# Substitutions in a minibinder against a Breoghania receiver domain

The target is a response regulator receiver domain-containing protein from Breoghania, and the sequence used may be just one domain of it. The binding site centres on a helix bearing histidines and nonpolar residues, with an acidic residue at either end. The binder is a helical miniprotein of 65 residues. Nothing is measured in the laboratory: every structure and outcome is a computed prediction.

Target sequence: MLPKSREAMYQNRVMVVDDDEDDIYLMKKALARLQESARVNLDLTFVLSGSDALGEIDRGLQDNTLPDKIFLDLNMPGVNGLDVLHHCMVQEILDKVDVVVITTASDPDTRRAALASGARSVCVKPNSLQEMSELISRLLDVN

Starting binder: SKEELKEEVKILDPILDILVDILKEMKKLHKEGKGVSKEEVEAMRNIFKAFYERKIKILEELEAL

Predicted complex (target, then binder):
Amino acid sequence: MLPKSREAMYQNRVMVVDDDEDDIYLMKKALARLQESARVNLDLTFVLSGSDALGEIDRGLQDNTLPDKIFLDLNMPGVNGLDVLHHCMVQEILDKVDVVVITTASDPDTRRAALASGARSVCVKPNSLQEMSELISRLLDVN
Amino acid sequence: SKEELKEEVKILDPILDILVDILKEMKKLHKEGKGVSKEEVEAMRNIFKAFYERKIKILEELEAL
Repeated sequence: MLPKSREAMYQNRVMVVDDDEDDIYLMKKALARLQESARVNLDLTFVLSGSDALGEIDRGLQDNTLPDKIFLDLNMPGVNGLDVLHHCMVQEILDKVDVVVITTASDPDTRRAALASGARSVCVKPNSLQEMSELISRLLDVN
Repeated sequence: SKEELKEEVKILDPILDILVDILKEMKKLHKEGKGVSKEEVEAMRNIFKAFYERKIKILEELEAL
């Protein structure tokens, strides 16, 4: 793990929450590519449901292993992405955990609800490896 | 019933949206020293938490059915 300068925060734990296995696979490939090209080691957790994300967040809080950043899809059955954001609000962790929504829906109402619920930003989900790699490089502030 | 639980979620969702907006505004006013006490922010947080926990409990019950 390579720390940045003392003026920058070091981020090394990333959780990805998405119920779509194809999207998870794309994210895995993009993150692997980024780790190689930027020469960083990330601690990656991939979660396939909102319900499991609640459990992982609670475990991380109890064990002091909260992610630095969560990439969150909104459209999940049952416990959805807004529910996950609300959980983060209830657990009072949004000052420690950056939640970035990556979702196919980017209409103004959806964007506003996610931001109001504590998301740092809302991004349109890419559907190609190149676009996903460019997005995560920007979101993780690596080149 | 399953239908009654689903209907309750439909009611809870807009309530949670409104409570989020209220809580954010109260926290902002408290930070700016504009007449909202720490105790009032905490009271609103507890209200929000109660409604959120009810929704999650319903979703868990629906999944178990």

At the start, the binder's second helix makes most of the contacts. Its F48, K49 and Y52 together cover target H86, H87, M89 and V90, flanked by salt bridges from R45 to target E92 and from K55 to target D83. Further along, I56 meets target L54, and L59 rests on the target loop at G78 and V79. From the first helix, V20 touches target M89 and A116, and K24 also reaches A116.

Each round makes substitutions in the reference, the best binder so far, and is judged against it.

## Round 1: F48→Y/L59→M

The predicted affinity of the F48→Y/L59→M variant falls sharply, and the starting design remains the reference. F48 normally lies against target H86, M89 and V90, and L59 against target G78 and V79, but the variant cannot be placed reliably. Burying a tyrosine hydroxyl on a largely nonpolar patch may be costly, although the more flexible methionine could also contribute.

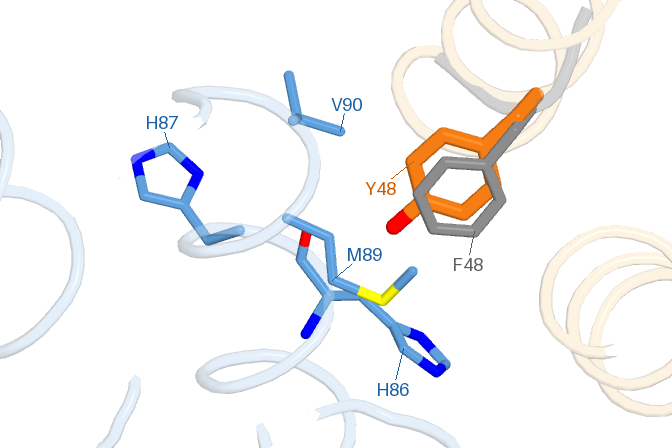
F48→Y laid onto the reference pose, with the old side chain gray, the new one orange and target H86, H87, M89 and V90 blue. Each close-up shows one of several predicted models, with close polar atoms joined by dashes; the text follows the consensus of the predictions, so the two can differ.

## Round 2: V20→I/D21→P

If V20→I/D21→P were made, binding would probably be compromised, so the pair is set aside. I20 keeps valine's contacts with target M89 and A116 and adds H86, while P21 gives up a marginal contact with A116. Elsewhere, binder E63 gains a hydrogen bond to target S51, but K55 stops packing against target D83. Proline may distort the first helix, though its effect cannot be separated from isoleucine's extra bulk.

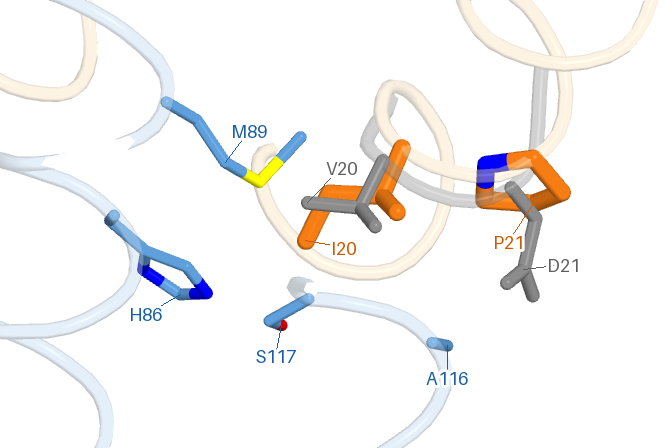
V20→I/D21→P beside target H86, M89, A116 and S117.

## Round 3: F48→Y/Y52→K

With F48→Y/Y52→K, the binder is predicted to rank far below the reference. Y52 had covered target H86, H87 and V90 and hydrogen-bonded to H87, next to F48; the variant has no dependable binding mode. Tyrosine at 48 again accompanies a large loss, which casts suspicion on it, but exchanging the neighbouring ring for a charged chain could be damaging too.

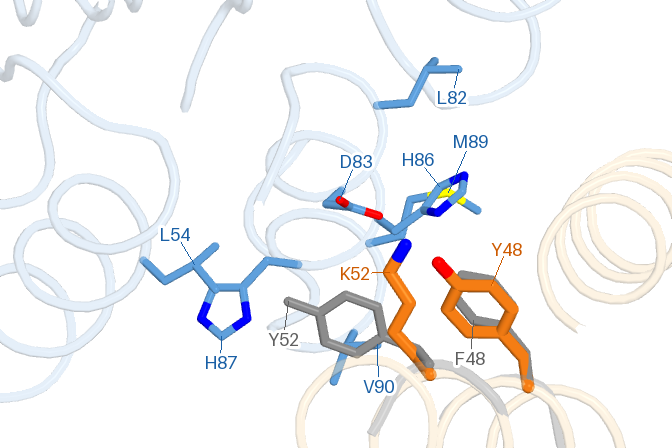
F48→Y/Y52→K laid onto the reference pose, near target D83, H86, H87, M89 and V90.

## Round 4: K49→H/Y52→F/K55→R/L59→V

K49→H/Y52→F/K55→R/L59→V marks a large regression in computed binding. The original residues span the site from target V90 to G78, whereas the variant settles on another surface. H49 hydrogen-bonds to target E21, F52 lies among target E21, I24, Y25 and K28, R55 grazes target Y25, and V59 has no lasting partner. Phenylalanine cannot make the hydrogen bond to target H87, one possible reason for the move.

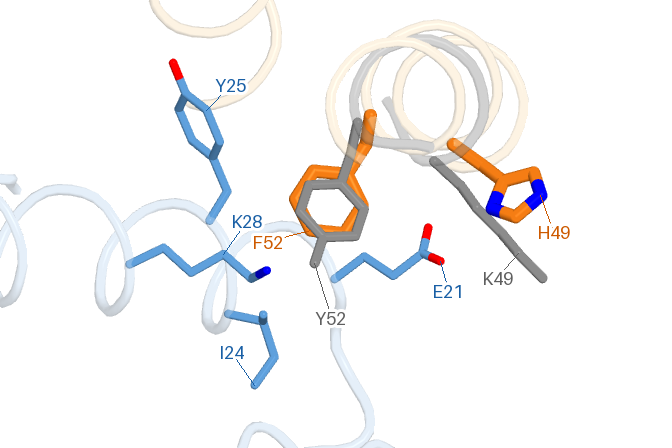
Y52→F and K49→H with the old binder laid onto the new pose, near target E21, I24, Y25 and K28.

## Round 5: V20→E/L23→K

If V20→E/L23→K is engineered into the binder, the target is expected to find it a much looser partner. V20 had packed against target M89 and A116, with L23 just brushing M89, and no convincing complex remains. Two charges facing this nonpolar surface would presumably have to shed water with little in return.

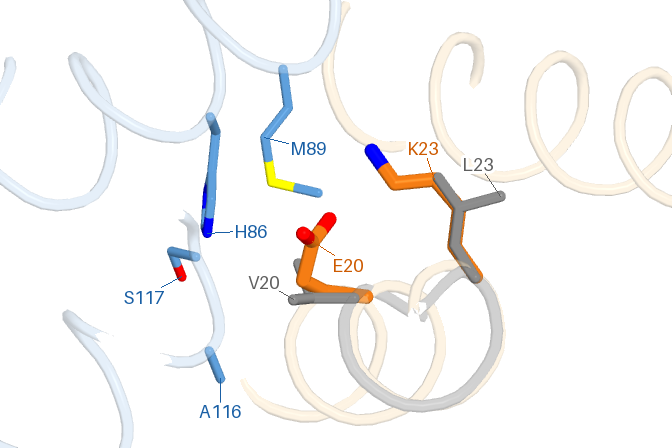
V20→E/L23→K laid onto the reference pose, beside target H86, M89, A116 and S117.

## Round 6: V20→T/Y52→H

Against this target, V20→T/Y52→H is predicted to be a better binder, and it becomes the reference. T20 retains target M89 and A116 and adds S117. H52 preserves tyrosine's contacts with target H86, H87 and V90, including the hydrogen bond to H87, and binder I56 now reaches target V79. A smaller ring that still hydrogen-bonds may let the helix seat more closely, but neither substitution is tested alone.

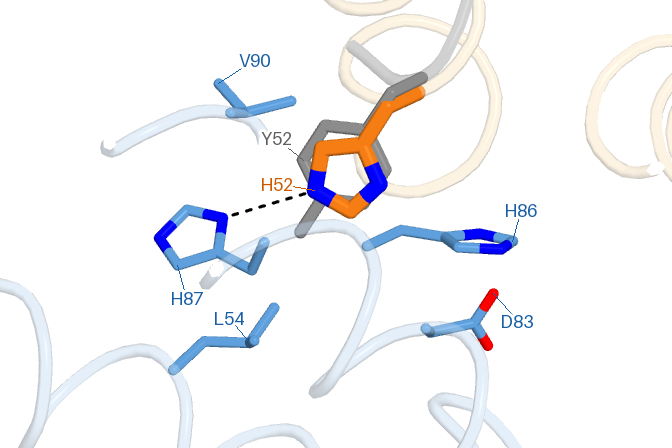
Y52→H among target L54, D83, H86, H87 and V90.

## Round 7: R45→K/F48→L/H52→N/E63→L

The modelled affinity of R45→K/F48→L/H52→N/E63→L drops steeply. In the reference, R45 pairs with target E92, F48 and H52 cover the central helix, and E63 only skims target S51. The variant finds no reliable position. Shrinking three central side chains at once may remove too much contact, without showing that any one change is intolerable.

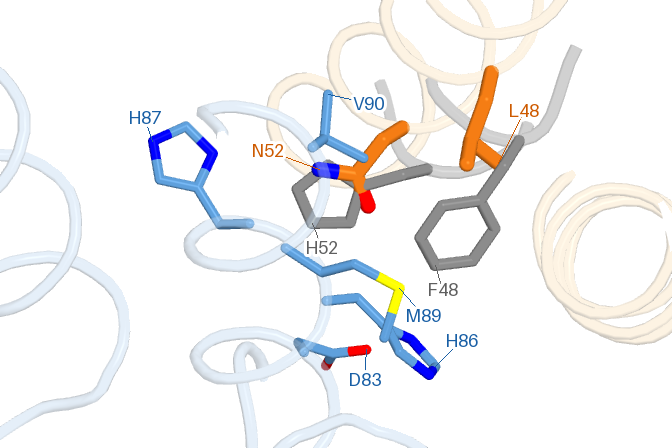
H52→N and F48→L with target D83, H86, H87, M89 and V90.

## Round 8: L23→Y/E53→Y

If L23→Y/E53→Y were made, binding would be expected to improve, and both are carried forward. Where L23 scarcely reached target M89, Y23 packs against it and hydrogen-bonds to target E92. E53 had no consistent partner, whereas Y53 lies on target H87 and hydrogen-bonds to Q91. The tyrosines appear to widen the interface, perhaps offsetting the loss of salt bridges from binder D17 and D21 to target R112 and of packing between H52 and target V90.

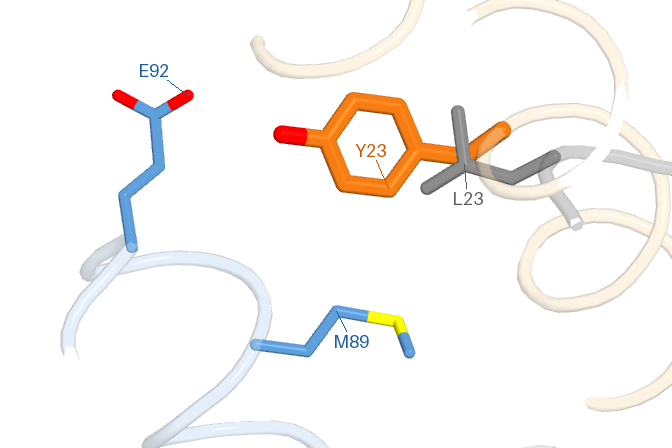
L23→Y beside target M89 and E92.

## Round 9: D21→G/Y23→A/R45→A/I56→S

With D21→G/Y23→A/R45→A/I56→S, predicted binding ranks far below that of the reference, and the variant's placement is uncertain. D21 had only grazed target A116, but Y23 and R45 both engaged target E92, and I56 covered target L54 and V79. Truncation probably strips support from both ends of the interface, while glycine may loosen the first helix.

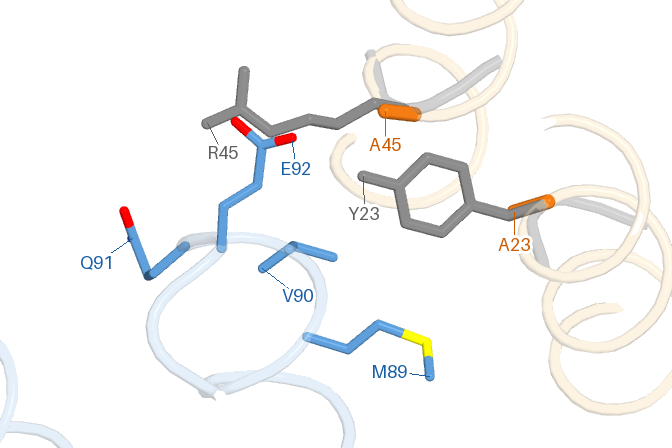
R45→A and Y23→A laid onto the reference pose, near target M89, V90, Q91 and E92.

## Round 10: R45→W/K49→E

R45→W/K49→E is a regression in modelled binding and is not kept. Like arginine, W45 hydrogen-bonds to the backbone of target V90, but it loses the packing and salt bridge with target E92. E49 still rests on V90, as lysine did. Binder H52 regains target V90, and binder E42 no longer crowds the like-charged target E92. These gains seem insufficient to repay the loss of positive charge near that glutamate.

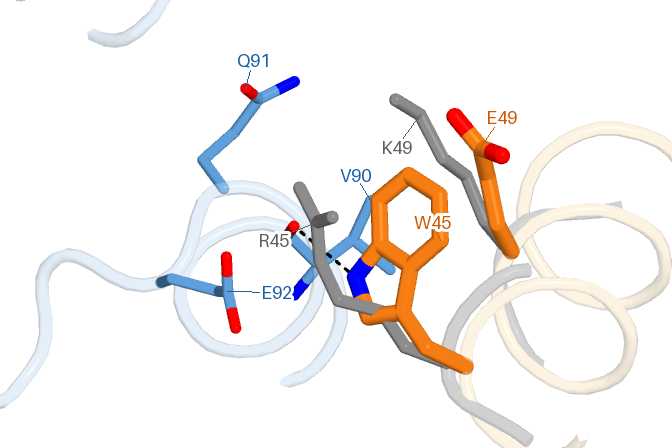
R45→W/K49→E with target V90, Q91 and E92.

## Round 11: T20→V/I22→T/K24→N/F48→L

Engineering T20→V/I22→T/K24→N/F48→L into the binder is predicted to make it a tighter partner, and this variant becomes the reference. V20 packs against target M89 and A116, giving up the contact with S117 and a hydrogen bond threonine had acquired to target H86. N24 keeps lysine's hydrogen bond to the target A116 backbone, and position 22 stays out of contact. L48 holds target M89 and V90 but no longer meets H86.

Elsewhere, binder D21 recovers its salt bridge to target R112 and R45 gains packing against target V90, while Y23 loses its hydrogen bond to target E92. No single substitution can take the credit, but position 48 evidently need not be aromatic.

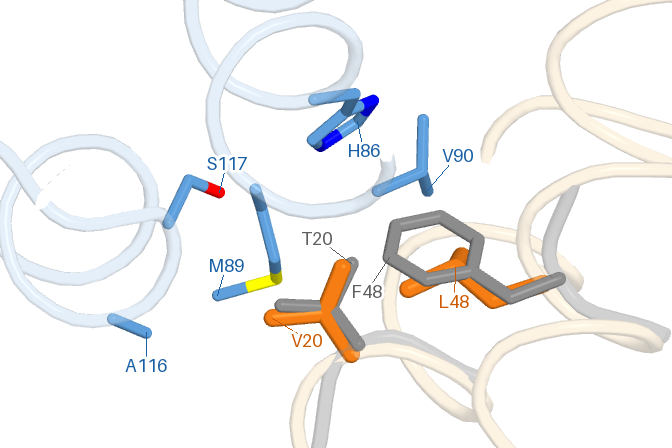
T20→V and F48→L with target H86, M89, V90, A116 and S117.

## Round 12: D17→L/V20→D/R45→L/L59→P

For this target, D17→L/V20→D/R45→L/L59→P is computed to be a far worse binder than the reference. Position 17 remains unengaged, and the others lose their target partners: M89 and A116 for position 20, V90 and E92 for 45, and G78 and V79 for 59. Binder Y53 and I56 also part from target H87 and V79, respectively. A charge facing nonpolar residues, a missing salt bridge and a proline within a helix are all plausible causes.

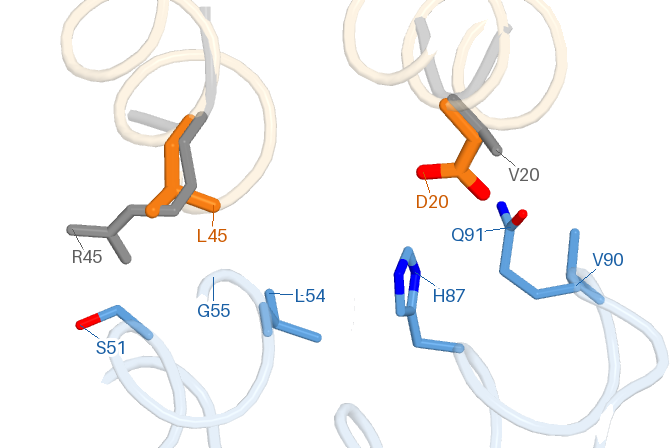
V20→D and R45→L with the old binder laid onto the new pose, showing target S51, L54, G55, H87, V90 and Q91.

## Round 13: Y23→F/L48→A/Y53→F/L59→V

The predicted affinity of Y23→F/L48→A/Y53→F/L59→V decreases. F23, F53 and V59 keep their packing partners, although F53 cannot hydrogen-bond to target Q91. A48 only brushes target V90, where leucine covered both M89 and V90, and binder V20 loses target A116. A gap at 48 is a likely explanation, and new hydrogen bonds from K49 to target Q91 and E60 to target S51 apparently do not compensate.

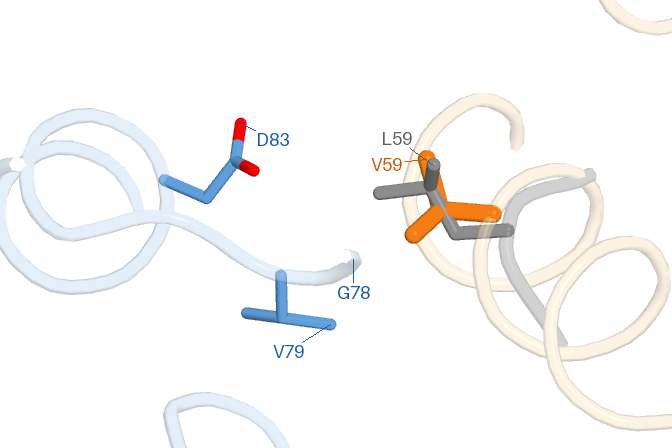
L59→V beside target G78, V79 and D83.

## Round 14: D17→A/Y53→E

If D17→A/Y53→E were made, predicted binding would be essentially untouched, so the reference stands. Position 17 makes no stable contact either way. E53 gives up tyrosine's packing against target H87 and hydrogen bond to Q91, a loss the outcome does not reflect. Those contacts appear dispensable in this background.

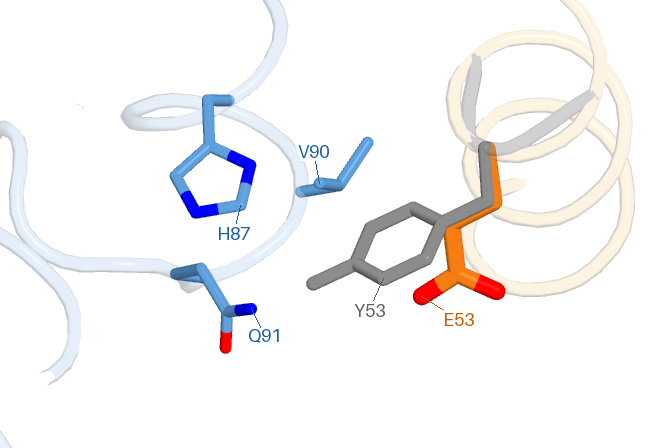
Y53→E with target H87, V90 and Q91.

## Round 15: D17→G/D21→N/K49→A/Y53→L

With D17→G/D21→N/K49→A/Y53→L, the binder is expected to rank alongside the reference, which is retained. G17 stays out of contact, N21 trades the salt bridge to target R112 for a faint touch on A116, and L53 leaves target H87 and Q91. A49 still meets target V90, suggesting that lysine's length and charge are unnecessary there. These outlying polar interactions seem to add little.

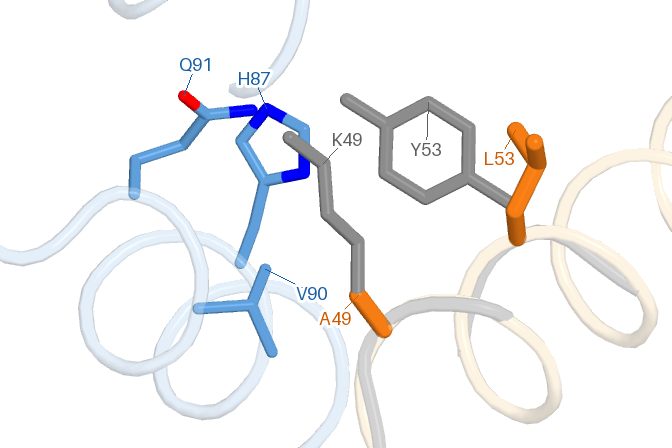
K49→A and Y53→L near target H87, V90 and Q91.

## Round 16: L16→S/V20→M/E42→K/R45→Y

L16→S/V20→M/E42→K/R45→Y brings a large regression in predicted binding. S16 loses a slight contact with target H86, and M20 meets target H86, M89 and S117 but leaves A116. K42 removes the like-charge approach to target E92. Y45 packs against target M89, V90 and E92 and hydrogen-bonds to the last two, but forms no salt bridge.

Meanwhile, binder Y23 loses target M89 and L48 loses target V90. The bulky newcomers may displace their neighbours, compounding the loss of the charge pair.

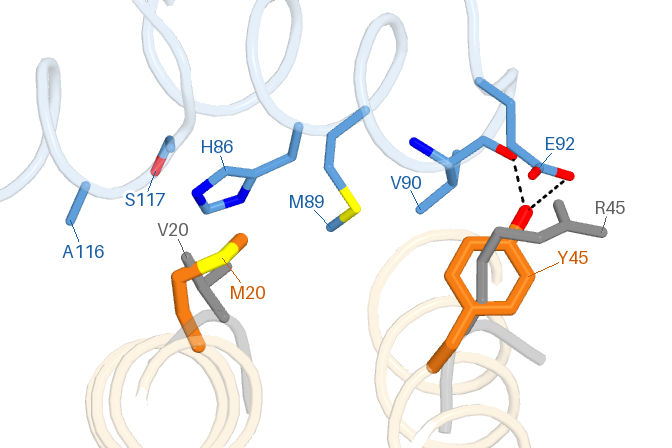
R45→Y and V20→M with target H86, M89, V90, E92, A116 and S117.

## Round 17: D13→N/P14→V/Y53→F/E63→K

With D13→N/P14→V/Y53→F/E63→K built in, the binder is predicted to be about as tight a partner as before, and the reference is unchanged. Positions 13, 14 and 63 have no persistent target contact before or after. F53 stays on target H87 without the hydrogen bond to Q91, again suggesting that this bond matters little.

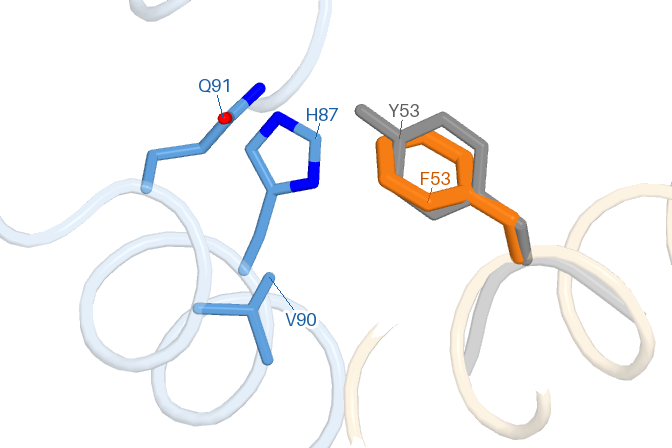
Y53→F beside target H87, V90 and Q91.

## The resulting design and what the target favours

The best design is the reference from round 11, predicted to bind far better than the start. It carries I22→T/L23→Y/K24→N/F48→L/Y52→H/E53→Y, with position 20 returned to valine.

Final binder: SKEELKEEVKILDPILDILVDTYNEMKKLHKEGKGVSKEEVEAMRNILKAFHYRKIKILEELEAL

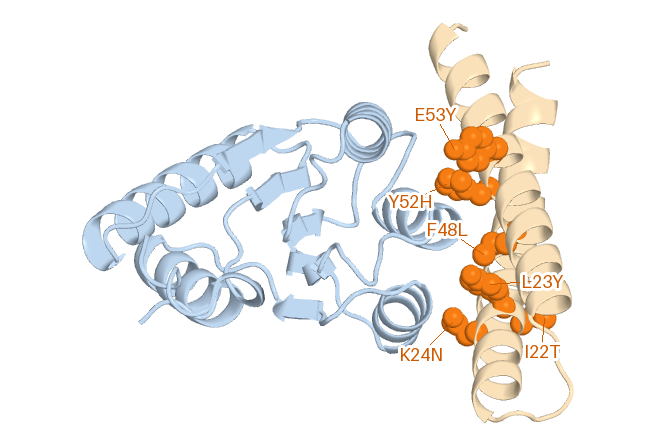
The whole final complex, with the target pale blue, the binder pale orange and side chains that differ from the start as orange spheres.

Because substitutions always come in groups, preferences at single positions are inferences. The predictions favour snug, uncharged cover for target M89, V90 and A116: valine or threonine at binder position 20, leucine or phenylalanine at 48, and probably tyrosine at 23. At 52 they favour a ring able to hydrogen-bond to target H87, with histidine in the best design.

Around this core, they favour binder R45 paired with target E92, since every variant replacing it fares worse. Each improved design also keeps K55 for target D83, and nonpolar I56 and L59 for target L54, G78 and V79. Binder positions 13, 14, 17, 21, 49, 53 and 63 each accept some change at little predicted cost.

The predictions argue against a charge or a larger side chain at 20, tyrosine or alanine at 48, loss of the hydrogen-bonding ring at 52, and new prolines in the contacting stretches of either helix.